# A Nanobody Against a SnoaL-like Protein

An arginine projected from a β-strand of the target, a SnoaL-like protein from Pseudonocardiaceae, offering both a positive charge and a long aliphatic stem. Around it lay prolines, valines, acidic residues and a glycine-rich loop. All structures and binding outcomes described here were computational estimates, and none was measured.

Target sequence: MVLDATTRTELLDLYGRYAQAIDANDGDRWIECWLPEATFVPGVGAATAGRPIVGHAQLRSFAERRPDDYPRARILTTNHTFEQASDHIAGRCYGLVVDVGGDRPELAAHVVYHDEIVRYEGRWCFRARRPEADVEHRRRS

Starting nanobody: EVQLVESGGGVVQPGGSLRLSCVASRIKKLPYIVAWYRQTPGNQRDWLATILRKGRTYYADSVKGRFTVSRDNAKNTVYLQMNSLRPEDTALYYCRDLERDYWGQGTLVTVSS

Residues were numbered sequentially along each chain, without an antibody numbering scheme. Each mutant was made from the running best, initially the starting nanobody, and compared with it.

## Tyr58Thr

The nanobody's Tyr58, in CDR2, lay against the target's loop residues Ala49 and Gly50. With threonine there, predicted binding was weaker, and the substitution was dropped. Thr58 hydrogen-bonded to the Ala49 backbone, but the pose shifted, gaining target contacts at Ala46 and Glu136 while loosening others at Gly50, His114 and Arg130. A small polar group apparently could not replace the broad ring.

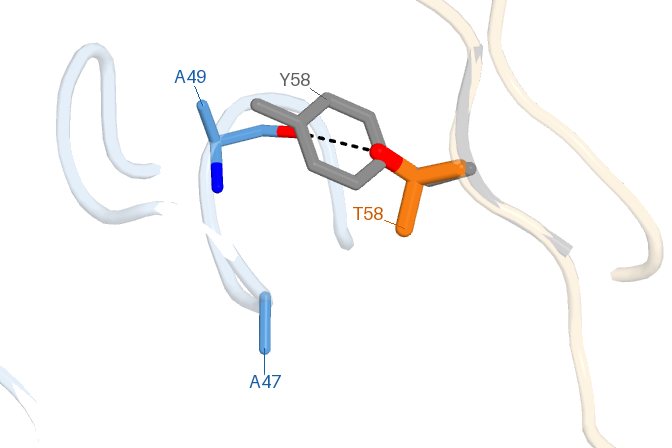
Tyr58Thr near target Ala47 and Ala49, with the earlier binder laid onto the new pose, the old side chain gray, the new one orange and target residues blue. Only one of the repeated predictions is pictured each time, with dashes for its possible hydrogen bonds; the text goes by what most predictions agree on, which may be fewer bonds.

## Glu99Leu

Glu99, in CDR3, only grazed the target's Glu116 and Arg130. Leucine was predicted to be severely damaging and was discarded. No reliable complex emerged, so the cause was uncertain, though the negative charge near Arg130 may have mattered.

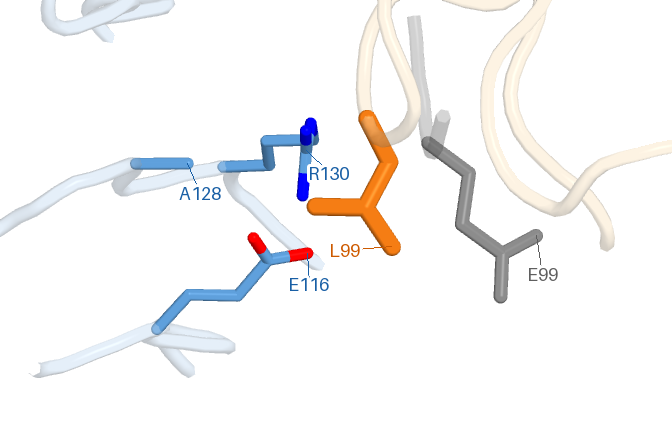
Glu99Leu laid onto the earlier pose, beside target Glu116, Ala128 and Arg130.

## Tyr58His

Histidine replaced the tyrosine covering the target's Ala49 and Gly50. This mutant ranked far worse and was set aside. It could not be placed with confidence, which suggested that a smaller, more polar ring was an inadequate substitute.

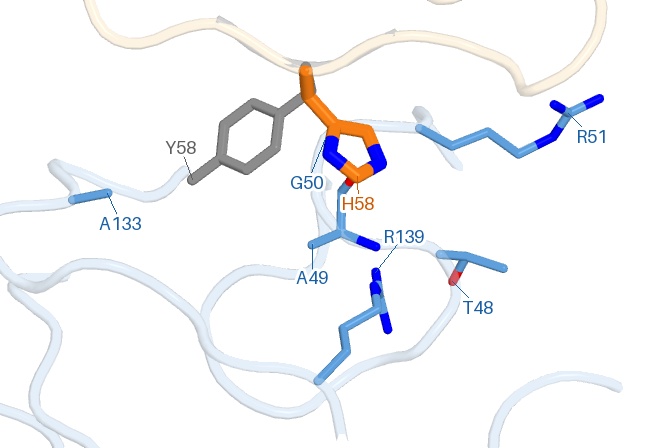
Tyr58His laid onto the earlier pose, with target residues including Ala49, Gly50 and Arg51.

## Leu98Ile

Leu98, in CDR3, touched the target's Pro52 and made a backbone hydrogen bond to Arg130. Isoleucine made predicted binding much stronger, and this mutant became the running best. Ile98 contacted Thr39 as well as Pro52, and neighboring Glu99 formed a salt bridge with Arg130. The backbone bond disappeared, as did the contact of the nanobody's Tyr32 with target His114. Branching at the β-carbon restricts backbone conformation and may have positioned CDR3 for the new ion pair.

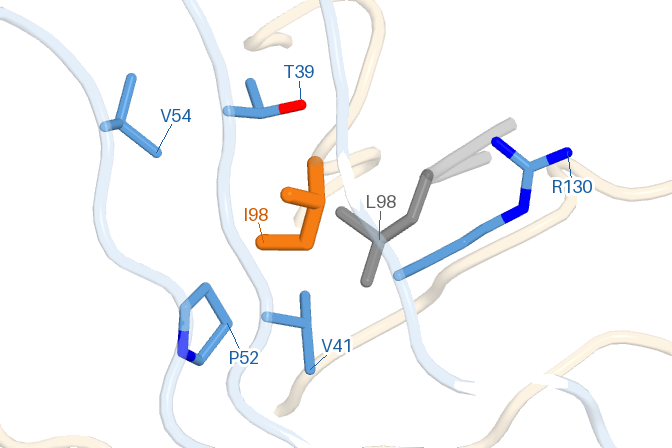
Leu98Ile among target Thr39, Val41, Pro52, Val54 and Arg130.

## Arg56Thr

Arg56, in CDR2, skirted the target's Pro131 to Asp134 and Glu136. Threonine was predicted to be tolerated, but offered no gain and was not kept. It rested against Ala133, and the loss of charge seemed to cost little at this loosely engaged position.

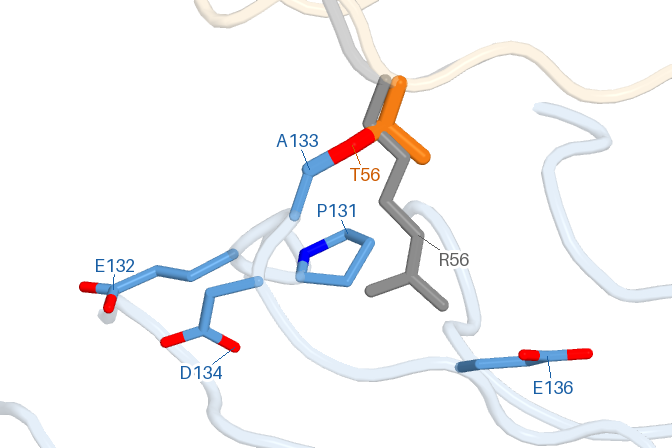
Arg56Thr beside target Pro131 to Asp134 and Glu136.

## Arg56Lys

Lysine preserved the positive charge of Arg56, which lightly brushed that same acidic stretch. The mutant ranked about level with the running best, so arginine stayed. Lys56 also met the target's Ala133, and its resemblance to threonine in outcome implied a permissive position.

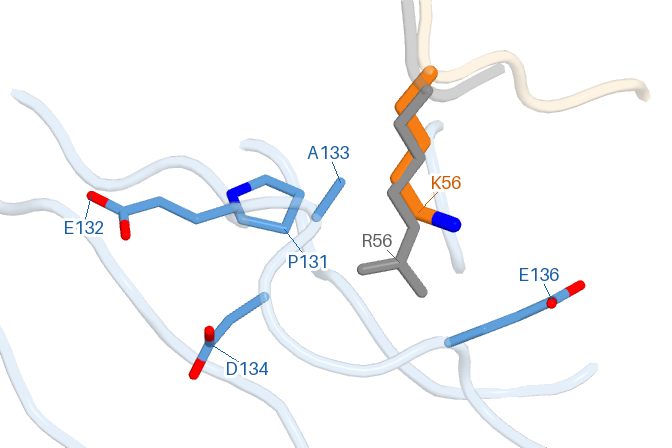
Arg56Lys beside target Pro131 to Asp134 and Glu136.

## Tyr58Arg

Arginine replaced Tyr58, which still lay over the target's Ala49 and Gly50. Predicted binding was far weaker, and tyrosine was retained. The complex was too uncertain to interpret, but a flexible, charged chain plausibly covered this small-residue loop less well than a rigid ring.

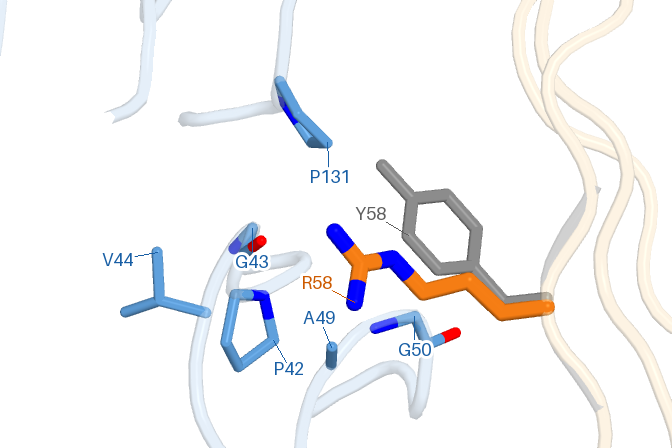
Tyr58Arg laid onto the earlier pose, with target residues including Val44, Ala49, Gly50 and Pro131.

## Ile98Val

Valine shortened Ile98, which contacted the target's Thr39 and Pro52. The ranking was essentially unchanged, and isoleucine remained. Val98 kept Pro52 without reaching Thr39, suggesting that the β-branch shared by valine and isoleucine mattered more than the Thr39 contact.

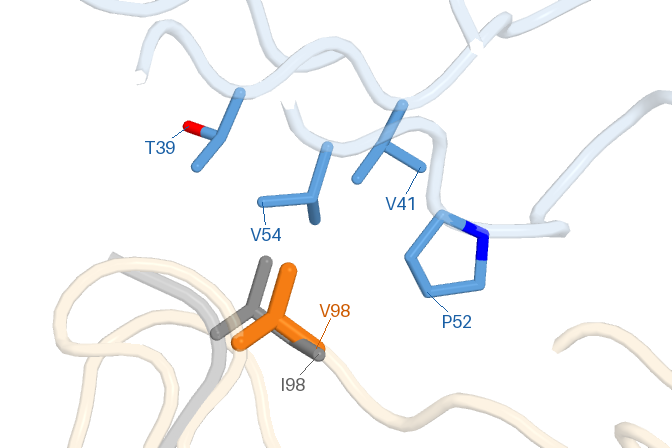
Ile98Val among target Thr39, Val41, Pro52 and Val54.

## Tyr32Gln

Tyr32, in CDR1, leaned against the target's Arg130. Glutamine was predicted to be advantageous and joined Ile98 in the running best. Gln32 stayed against the arginine and added a hydrogen bond to it. The flexible amide probably provided a polar partner that the tyrosine had not been placed to supply.

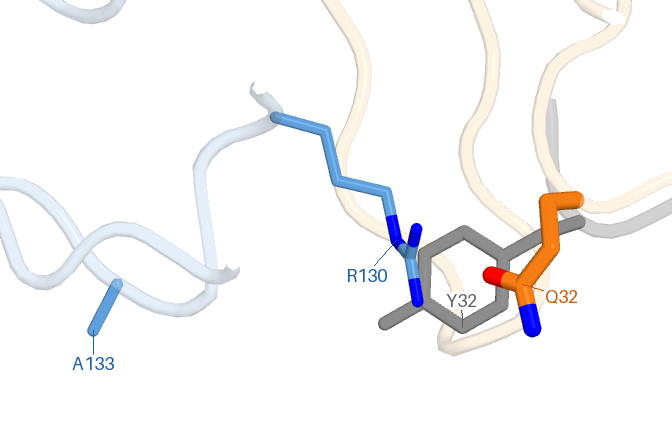
Tyr32Gln beside target Arg130 and Ala133.

## Tyr58Arg with Gln32 present

In this background, Tyr58 touched the target's Ala49, Gly50, Pro131 and Asp134, and hydrogen-bonded to the aspartate. Arginine ranked far worse here too and was rejected. No dependable pose was found, so a possible ion pair with Asp134 apparently could not compensate for losing the ring.

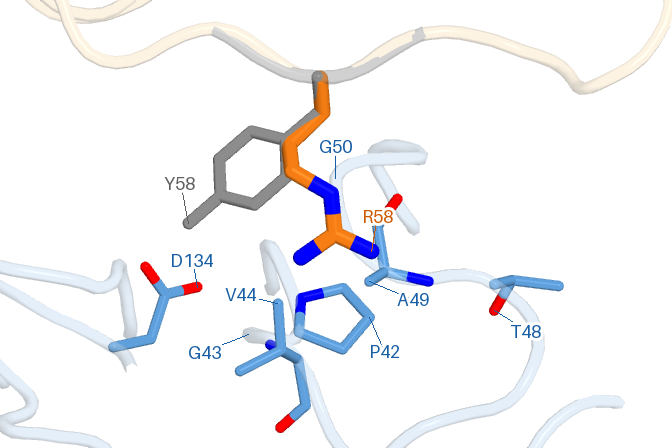
Tyr58Arg laid onto the earlier pose, with target residues including Ala49, Gly50 and Asp134.

## Glu99Val

Glu99 now paired with the target's Arg130 while sitting near the like-charged Glu116. Valine was predicted to be highly damaging and was not adopted. It scarcely reached Thr39, and although the nanobody's Arg56 met Ala133, Gln32 lost its packing against Arg130 and Tyr58 left Asp134. The salt bridge seemed worth more than any relief from repulsion.

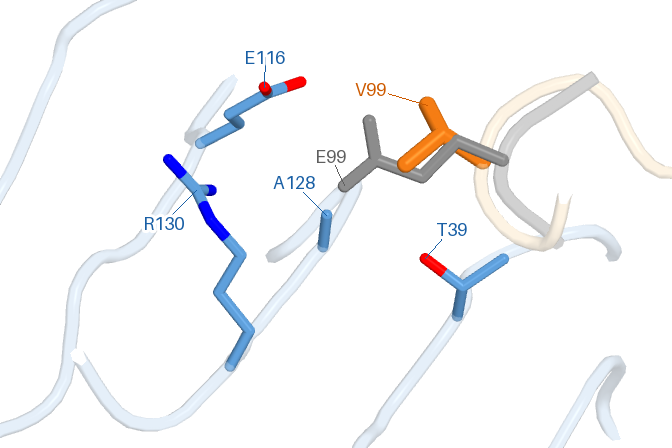
Glu99Val among target Thr39, Glu116, Ala128 and Arg130.

## Ile98Glu

Glutamate replaced the isoleucine nestled against the target's Thr39 and Pro52. Predicted binding became much weaker, and Ile98 was kept. No trustworthy pose resulted. Losing the β-branch and placing a charge on a largely nonpolar patch could both have contributed.

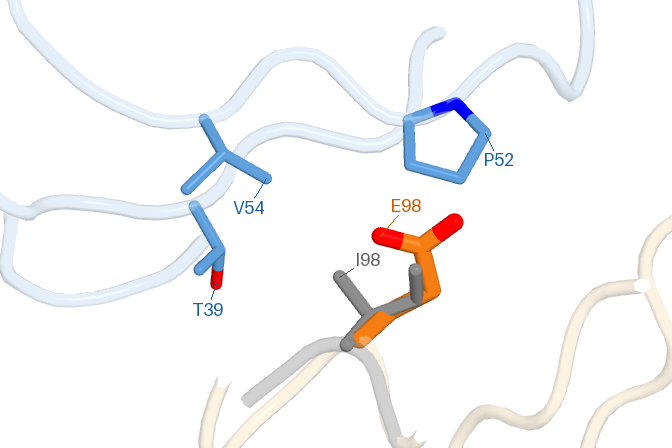
Ile98Glu laid onto the earlier pose, near target Thr39, Pro52 and Val54.

## Leu52Phe

Leu52, in CDR2, rested on the target's Pro131. The phenylalanine mutant ranked worse and was not carried forward. Its ring reached Val41 and Arg130 as well, and the nanobody's Arg56 moved toward Glu132 and Ala133. However, Gln32 lost its hydrogen bond to Arg130, and both Arg56 and Tyr58 lost their bonds to Asp134. The extra bulk probably displaced useful polar interactions.

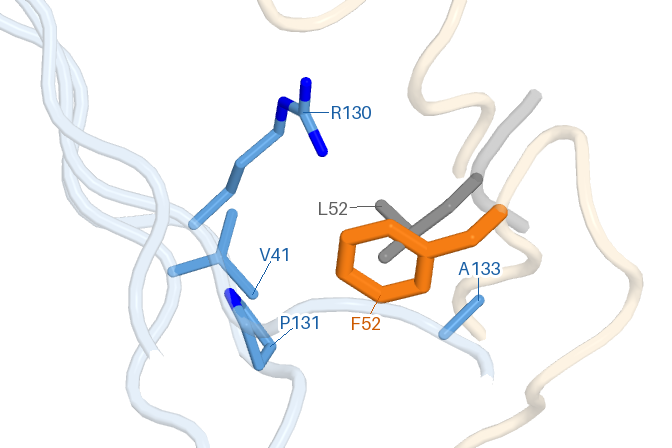
Leu52Phe among target Val41, Arg130, Pro131 and Ala133.

## Glu99Met

Methionine offered an unbranched, neutral replacement for Glu99, the partner of target Arg130 and neighbor of Glu116. Predicted binding was far weaker, so glutamate remained. Met99 lay against Glu116, but the salt bridge was gone, and the nanobody's Arg56 and Tyr58 disengaged from Asp134. Together with leucine and valine, this result pointed to a need for charge that hydrophobic contact could not meet.

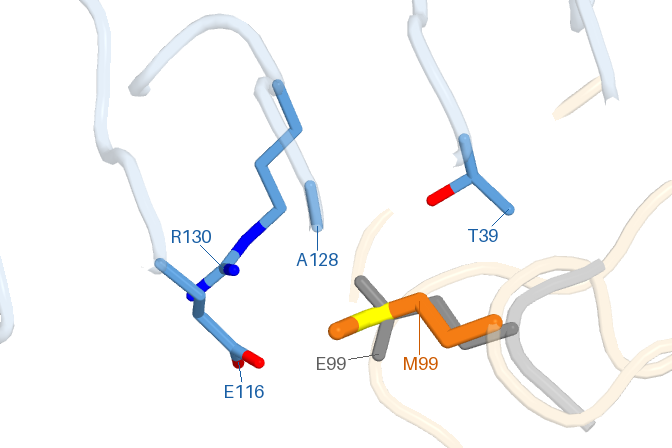
Glu99Met among target Thr39, Glu116, Ala128 and Arg130.

## Arg96Phe

Arg96, at the base of CDR3, made only glancing contact with the target's Val54. Phenylalanine was predicted to be very damaging and was discarded. Both Phe96 and Ile98 settled against Val54, but the pose shifted, separating Gln32 from Arg130 and breaking the hydrogen bond from Tyr58 to Asp134. The new hydrophobic contact may have drawn the nanobody out of register.

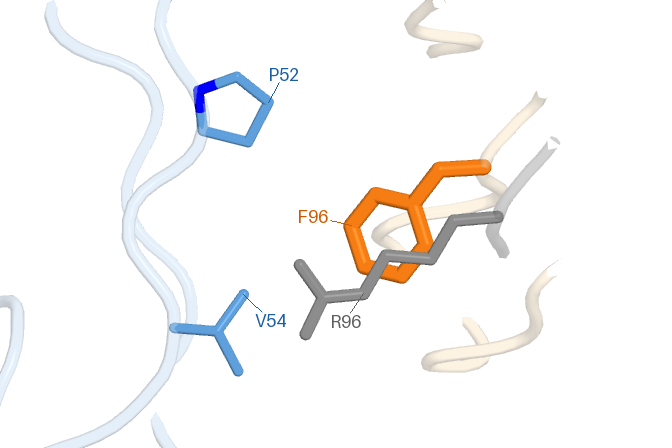
Arg96Phe beside target Pro52 and Val54.

## What the target favored

The best design overall was Tyr32Gln/Leu98Ile, which ranked far better than the starting nanobody and had a confidently predicted interface.

Final nanobody: EVQLVESGGGVVQPGGSLRLSCVASRIKKLPQIVAWYRQTPGNQRDWLATILRKGRTYYADSVKGRFTVSRDNAKNTVYLQMNSLRPEDTALYYCRDIERDYWGQGTLVTVSS

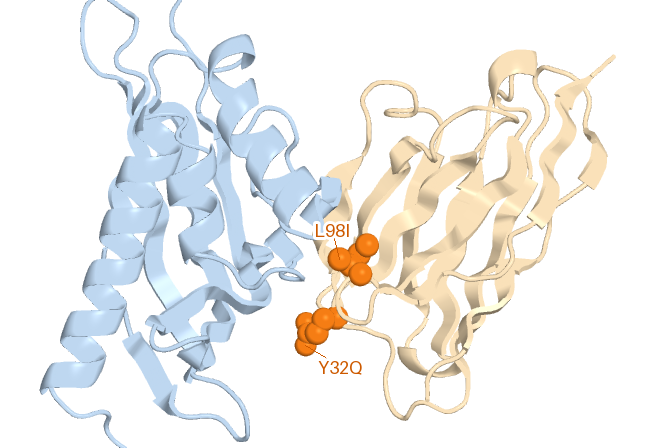
The final complex, with the target pale blue, the nanobody pale orange and the side chains that differ from the start as orange spheres.

The predictions favored surrounding the target's Arg130 with a hydrogen-bonding glutamine at nanobody position 32 and a glutamate at 99. Position 98 suited a β-branched hydrophobe, isoleucine or valine, against Pro52. Tyrosine was preferred at 58, spanning the Ala49–Gly50 loop and Asp134, and leucine at 52 beside Pro131. Position 56 accepted threonine or lysine, although both were tested before Arg56 formed its salt bridge with Asp134.

Other nanobody contacts were never varied: Ile33 with the target's Val41 and Arg130, Trp47 with Gly50 to Pro52, and Thr50 with the Gly50 backbone.

The predictions disfavored hydrophobes at 99, an acid at 98, every tested replacement of Tyr58, and phenylalanine at 52 or 96. Added contact area did not pay when it came at the expense of the polar network around Arg130 and Asp134.